Researcher: How does a nanobody get a grip on a surface made largely of loops, where glycines and prolines offer few side chains to hold? The target is cytochrome c6 from Euglena gracilis.

Target sequence: GGADVFADNCSTCHVNGGNVISAGKVLSKTAIEEYLDGGYTKEAIEYQVRNGKGPMPAWEGVLSEDEIVAVTDYVYTQAGGAWANVS

Starting nanobody: DVQLQASGGGSVQAGGSLRLSCVASQNVSDFDSLGWYRQVPGSQRERVALIILDLISYAGSVEGRFTISRDNAKNSIYLQMNNLKPEDSAVYYCRAQDDSSYWGQGTQVTVSS

Predicted complex (target, then binder):
Amino acid sequence: GGADVFADNCSTCHVNGGNVISAGKVLSKTAIEEYLDGGYTKEAIEYQVRNGKGPMPAWEGVLSEDEIVAVTDYVYTQAGGAWANVS
Amino acid sequence: DVQLQASGGGSVQAGGSLRLSCVASQNVSDFDSLGWYRQVPGSQRERVALIILDLISYAGSVEGRFTISRDNAKNSIYLQMNNLKPEDSAVYYCRAQDDSSYWGQGTQVTVSS
């Protein structure tokens, strides 16, 4: 599921919903709303996963469609929940 | 336009080693992300190894056996592949990424048992 996809592919840089590469661009709802084009939406998160940005690699063609959808849903849910207070 | 030229593939027995090279048409230090991916026919490309700024990440199936590196003076990235297994057989692609993504043409690695 989405948690497994995240653990296998994303957690190296986004451990516990943070960002070890770009300080402040963490995966809390508040941070995502501020820095992500399109704000805190599944559509904006999915776009970023597919296309990457700067040091974040694009995952389109590397993860399957099901994996992209699953990890997008996972990040969306965690950002509004468990990661809401990450800074 | 950025060009990536991958080389170093070939046929080797299980347990053997190969070193893949990828030469870029501009400084590899210009990119935020550099990496190697592989693809078996009929499957999606899969991540093998990435350099993201100073952070290096490997797929679990290759960790401890493969080493990614770069040489900024030669505008190159490398993949040292040791203790190769038949399941490592694939076309290997290098990738460089800033706001755009650039792929090499691939180099075939075939590992026979």

Modeller: It has to match both the shape of those loops and their polar groups. No binder here has been made or assayed, so every structure and outcome is a prediction. Numbering runs sequentially along each chain and follows no antibody scheme. Each design is compared with the parent sequence, the best so far. Initially that is the starting nanobody, which cannot be placed reliably on the target.

Researcher: What does Ile52Phe do in the binder's CDR2?

Modeller: It ranks worse, and the parent sequence stays. Neither version settles into a trustworthy position, so there are no contacts to explain why the aromatic ring costs something.

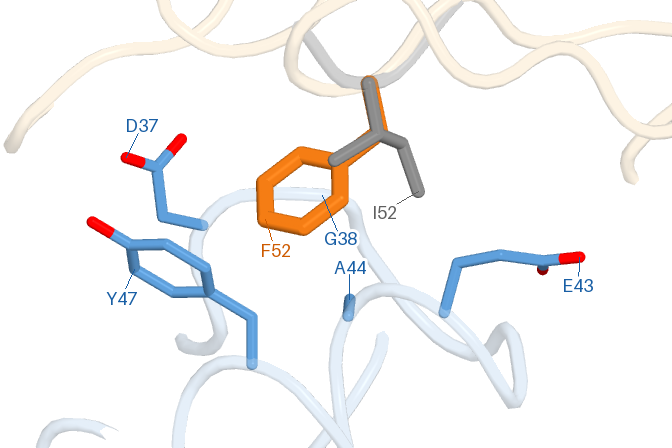
Ile52Phe near target Asp37, Gly38, Glu43, Ala44 and Tyr47, with the old binder laid onto the new pose, the old side chain gray, the new one orange and target residues blue. Each close-up shows one of several predicted models, with close polar atoms joined by dashes; the text follows the consensus of the predictions, so the two can differ.

Researcher: And Ser57Asp, also in CDR2?

Modeller: The modelled interface improves, and this becomes the parent sequence. Where the serine version had no dependable placement, Asp57 rests against target Thr12 and hydrogen-bonds to it. A carboxylate reaches further than serine's hydroxyl and is a good acceptor, which may help fix the binder's position.

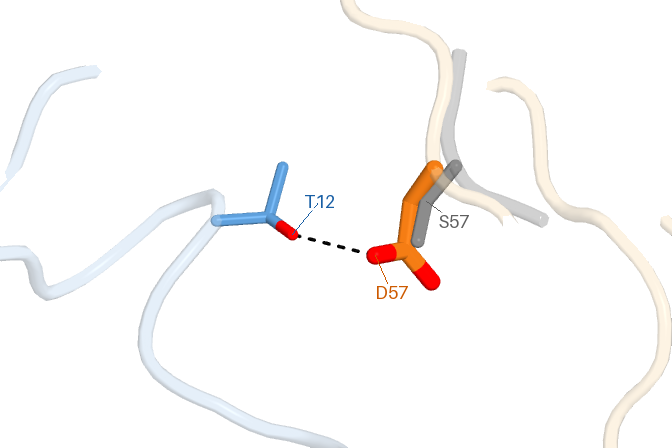
Ser57Asp beside target Thr12.

Researcher: What about Ser33Val in CDR1?

Modeller: This design is expected to be a stronger binder, so Val33 joins Asp57 in the parent sequence. Serine only grazes target Pro55 and Pro57, while valine sits against both, and its methyl groups plausibly suit those nonpolar rings. Elsewhere, binder Leu50 gains contact with Pro57 and binder Gln97 bonds to the backbone of target Gly54, though binder Leu55 leaves target Cys13.

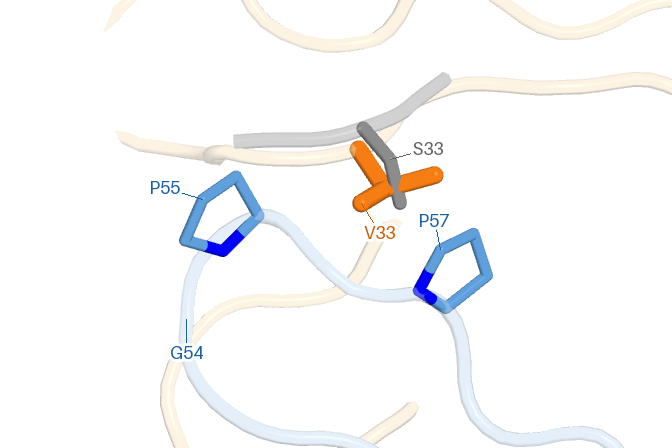
Ser33Val with target Gly54, Pro55 and Pro57.

Researcher: How does Leu50Asp + Asp57Ser fare in CDR2?

Modeller: It ranks worse and is dropped. Leu50 lay against target Pro57, whereas Asp50 finds no lasting partner. Ser57 still touches target Thr12 but lacks the hydrogen bond. Binder Arg47 also loses its bond to target Asn9, and binder Ile52 parts from target Ile21, while binder Trp103 picks up target Val62. Either swap could be responsible.

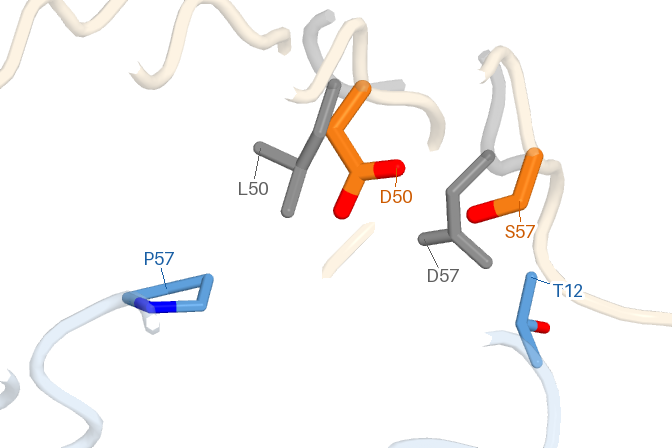
Leu50Asp + Asp57Ser with target Thr12 and Pro57.

Researcher: Take Asp32Asn + Gln97Asp, in CDR1 and CDR3.

Modeller: The modelled interface deteriorates sharply. Gln97 hydrogen-bonds to the backbone of target Gly54, Met56 and Ala58 and lies against Pro57; Asp97 merely brushes that proline. Asn32 keeps target Gly54 but loses Pro55. Binder Leu50 and Ile52 also come off Pro57, although binder Leu55 regains target Cys13. Aspartate is shorter than glutamine and cannot donate to backbone carbonyls, a plausible cause, but the pair doesn't isolate it.

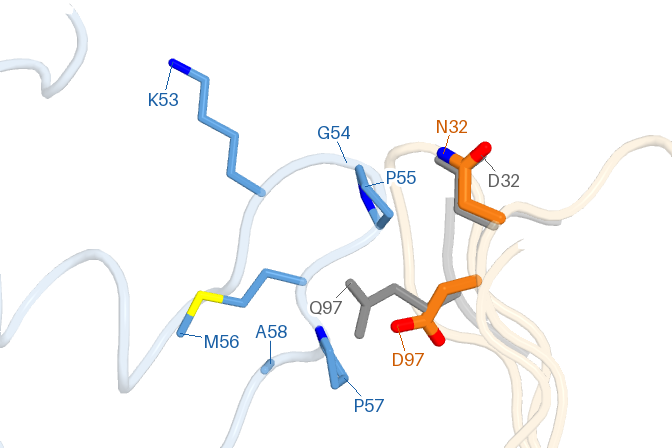
Asp32Asn + Gln97Asp along the target loop from Lys53 to Ala58.

Researcher: What happens with Asp32Val + Arg95Val, in the same loops?

Modeller: A much weaker binder is expected. In the parent sequence, Asp32 leans on target Gly54 and Pro55, and Arg95 bonds to the backbone of target Ala58. With both valines, the binder has no reliable placement. Valine's side chain cannot make that bond, but I can't divide the blame between the swaps.

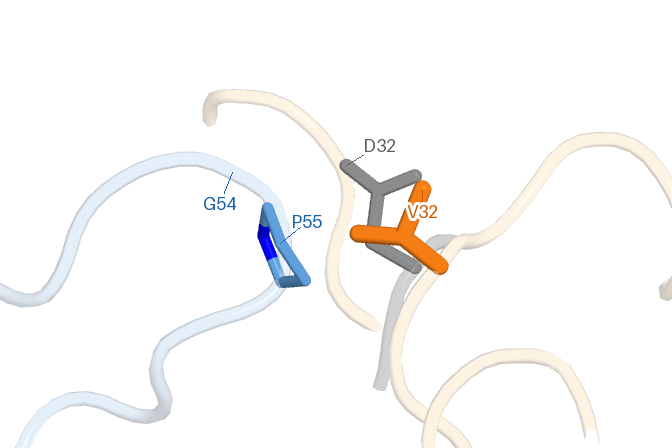
Asp32Val with target Gly54 and Pro55.

Researcher: And Val33Ile in CDR1?

Modeller: It ranks worse, so valine stays. Isoleucine keeps target Pro55 and Pro57 and adds Met56, but binder Asp32 loses Pro55 and binder Gln97 loses its bond to target Gly54. The extra carbon may nudge the loop away from those neighbours. With serine also ranking below valine, this spot seems to suit a small nonpolar group.

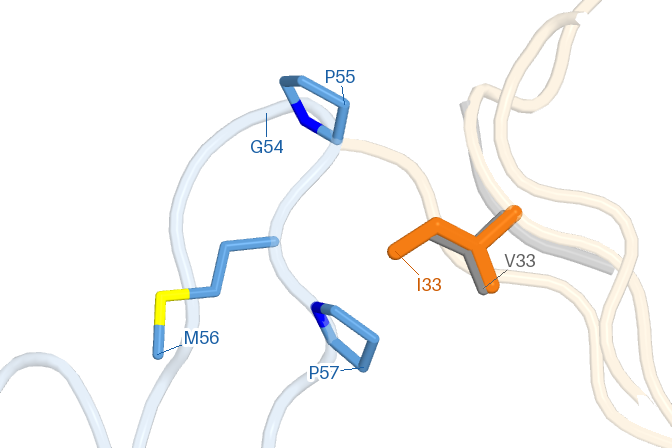
Val33Ile with target Gly54, Pro55, Met56 and Pro57.

Researcher: What does Asp98Asn do in CDR3?

Modeller: The ranking is essentially unchanged, and the parent sequence keeps aspartate. Asp98 only skims target Gly54, and Asn98 has no persistent contact, so this charge appears to matter little.

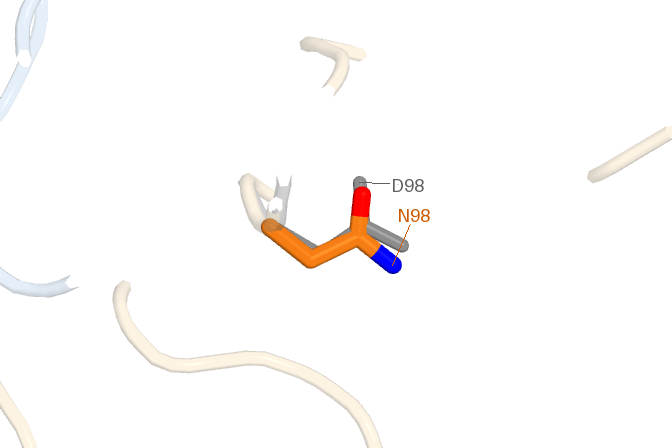
Asp98Asn, with no target residue close enough to be drawn.

Researcher: How about Ile52Val + Leu53Ile in CDR2?

Modeller: The pair ranks better, and both swaps enter the parent sequence. Val52 holds on to target Ile21 and Pro55 but gives up Pro57, while Ile53 meets Pro55 as leucine did. The contacts don't explain the gain. These side chains, both branched near the backbone, may sit more comfortably, but neither can be credited alone.

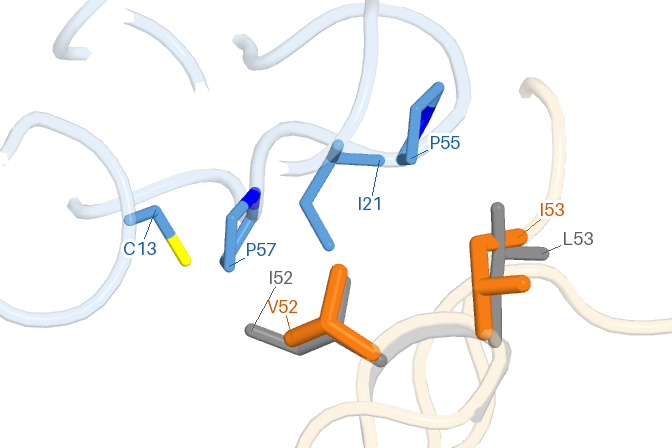
Ile52Val + Leu53Ile with target Cys13, Ile21, Pro55 and Pro57.

Researcher: What about Asp98Asn on this parent sequence?

Modeller: Again the modelled interface holds about level, and the swap is not kept. Both side chains just skirt target Gly54, as befits a position at the rim.

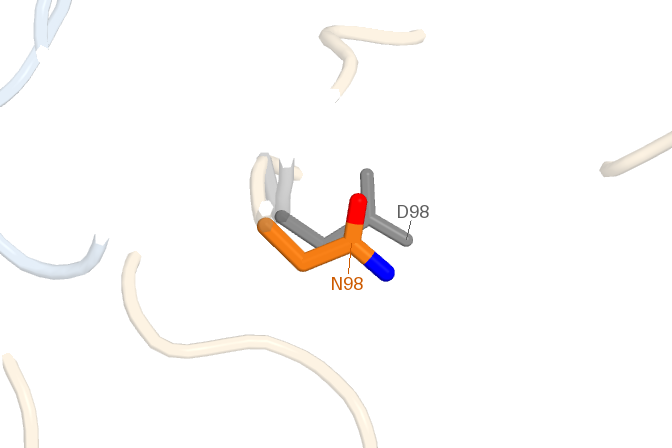
Asp98Asn in the updated parent sequence, with no target residue near enough to show.

Researcher: And Leu55Phe in CDR2?

Modeller: That design is expected to be a weaker binder. Leucine lies against target Thr12 and Ile21; phenylalanine keeps both and adds Cys13 and Val20. The rigid ring may fit awkwardly, though the contacts themselves show no cause. Touching more of the target does not guarantee a better design.

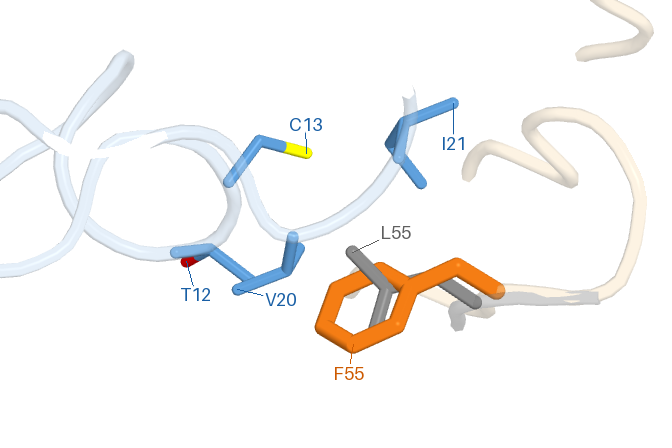
Leu55Phe with target Thr12, Cys13, Val20 and Ile21.

Researcher: What comes of Leu50Ile, in the same loop?

Modeller: It ranks about the same, so leucine remains. In this parent sequence Leu50 makes only glancing contact with target Pro57, and isoleucine does likewise. Binder Gln44, in the framework, loses its bond to the backbone of target Gly61 at no evident cost.

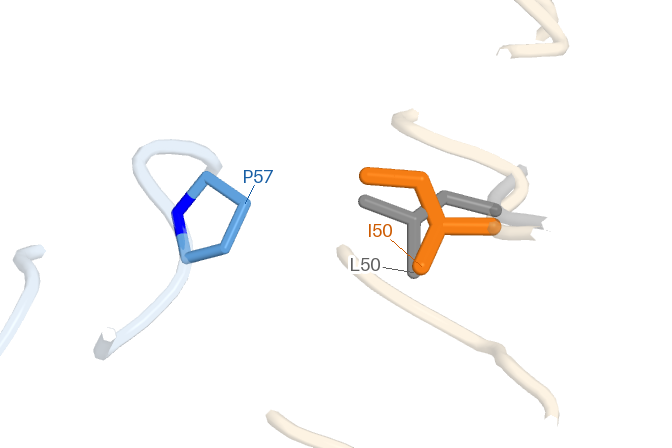
Leu50Ile beside target Pro57.

Researcher: How does Arg95Phe fare in CDR3?

Modeller: It ranks far worse. Arginine both rests on target Ala58 and bonds to its backbone, whereas phenylalanine makes no sustained contact. The ring has neither arginine's flexible reach nor its hydrogen-bond donors, which probably accounts for the loss.

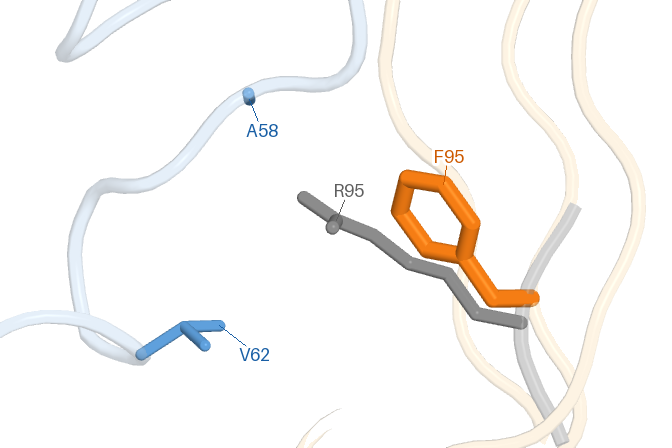
Arg95Phe with target Ala58 and Val62.

Researcher: And Ile53Phe in CDR2?

Modeller: The modelled interface deteriorates, and isoleucine stays. The ring keeps target Pro55 and also reaches Ile21, while binder Gln44 loses its bond to target Gly61. That bond also vanished harmlessly with Leu50Ile, so it is a poor explanation. Excess bulk is possible, but unproven.

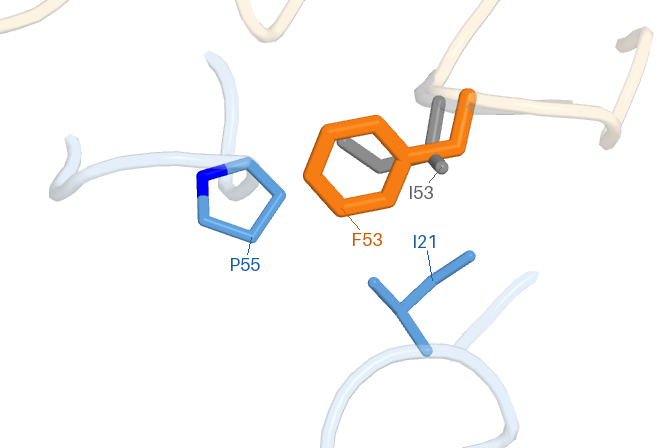
Ile53Phe with target Ile21 and Pro55.

Researcher: What does Gln97Leu do in CDR3?

Modeller: This is expected to be a far weaker binder, and it no longer takes up a dependable position. Leucine is close to glutamine in size but has no amide to bond with the backbone of target Gly54, Met56 and Ala58. Nonpolar contact with Pro57 apparently cannot substitute.

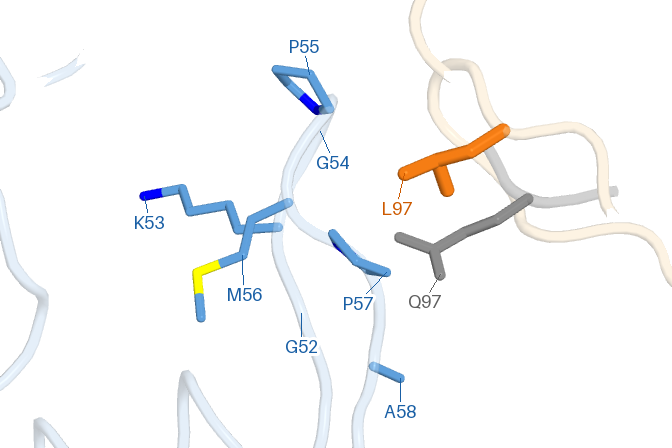
Gln97Leu beside the target loop from Gly52 to Ala58.

Researcher: What about Arg95Glu, also in CDR3?

Modeller: It ranks worse and is set aside. Glutamate keeps no regular contact, losing both the bond to target Ala58 and the fit against it. Like phenylalanine, it cannot donate to a backbone carbonyl, a likely shared cause. The contacts don't say why the charge reversal costs less than the ring.

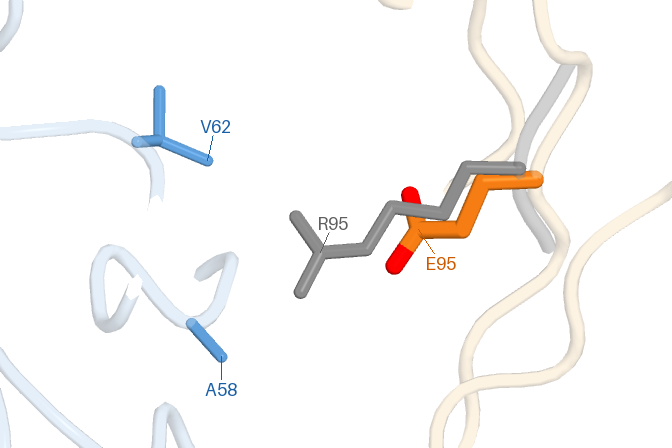
Arg95Glu with target Ala58 and Val62.

Researcher: And Leu55Val + Gln97Ile, in CDR2 and CDR3?

Modeller: The modelled interface deteriorates badly, leaving the binder's placement uncertain. Valine shortens the side chain that met target Thr12 and Ile21, and isoleucine removes the amide that held the target's loop backbone. Gln97Leu suggests that losing the amide could suffice, but Val55's share is unknown.

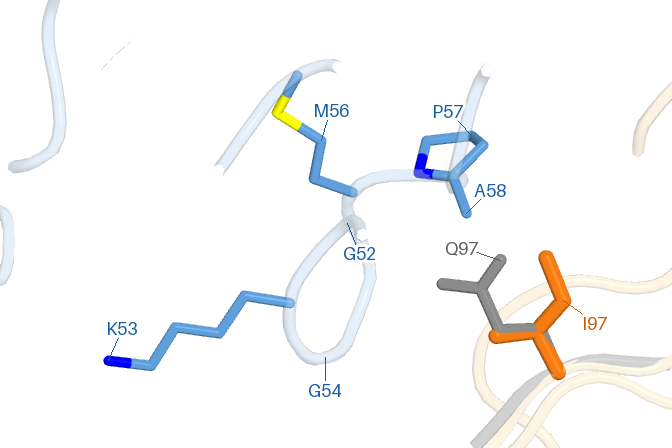
Gln97Ile near target Gly54, Met56, Pro57 and Ala58, with the variant laid onto the earlier design's pose.

Researcher: How does Gln97Asn fare in CDR3?

Modeller: It ranks far worse, so glutamine stays. Asparagine retains the amide but is a carbon shorter, and it keeps neither the bonds to target Gly54, Met56 and Ala58 nor the contact with Pro57. Taken with the other swaps here, that suggests both the amide and its reach matter.

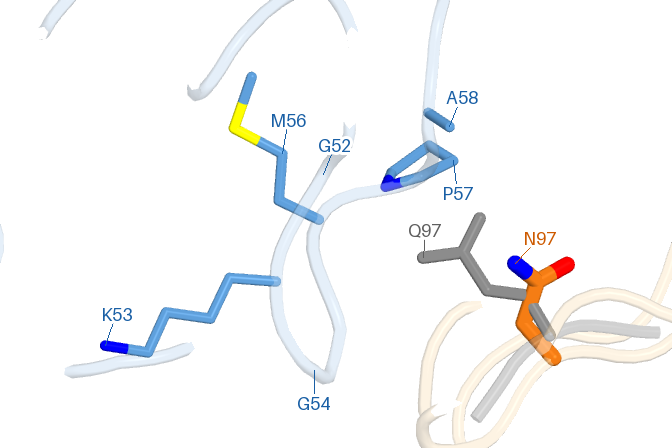
Gln97Asn near target Gly54, Met56, Pro57 and Ala58.

Researcher: Which design is best overall?

Modeller: The one carrying Ser33Val + Ile52Val + Leu53Ile + Ser57Asp. It ranks far better than the start, though confidence in its predicted interface is only moderate.

Final sequence: DVQLQASGGGSVQAGGSLRLSCVASQNVSDFDVLGWYRQVPGSQRERVALIVIDLIDYAGSVEGRFTISRDNAKNSIYLQMNNLKPEDSAVYYCRAQDDSSYWGQGTQVTVSS

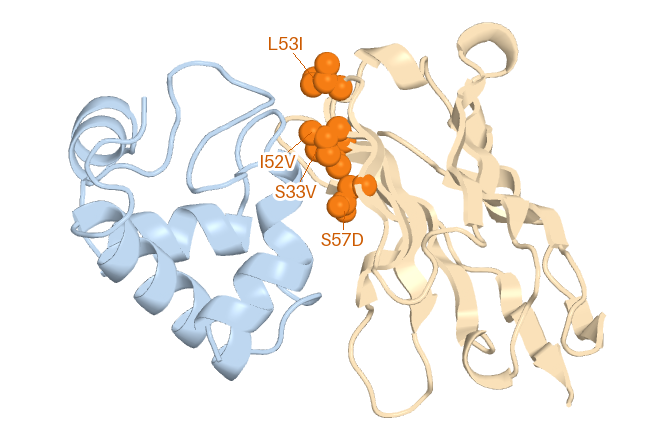
The whole final complex, with the target pale blue, the binder pale orange and the side chains that differ from the start as orange spheres.

Researcher: What does this target want from a binder?

Modeller: The predictions favor polar side chains with enough reach to bond to its loop backbone: binder Gln97 for target Gly54, Met56 and Ala58, and binder Arg95 for Ala58. Around them, they favor modest aliphatic groups, with binder Val33 on target Pro55 and Pro57, Val52 on Ile21 and Pro55, Ile53 on Pro55, and Leu55 on Thr12 and Ile21. Binder Asp57 supplies a hydrogen bond to target Thr12, and binder Asp32 lies against Gly54 and Pro55.

The binder's framework takes part too, though no swap probes it. Tyr37 meets target Val62; Gln44 bonds to the backbone of target Gly61 and Leu63 and touches Ser64; Arg47 bonds to target Asn9 and the Asp8 backbone while resting on Trp59.

Conservative swaps at binder positions 50 and 98 appear to be tolerated. The predictions argue against phenylalanine at 52, 53 or 55, extra bulk at 33, losing the long donor at 95, and shortening or removing the amide at 97.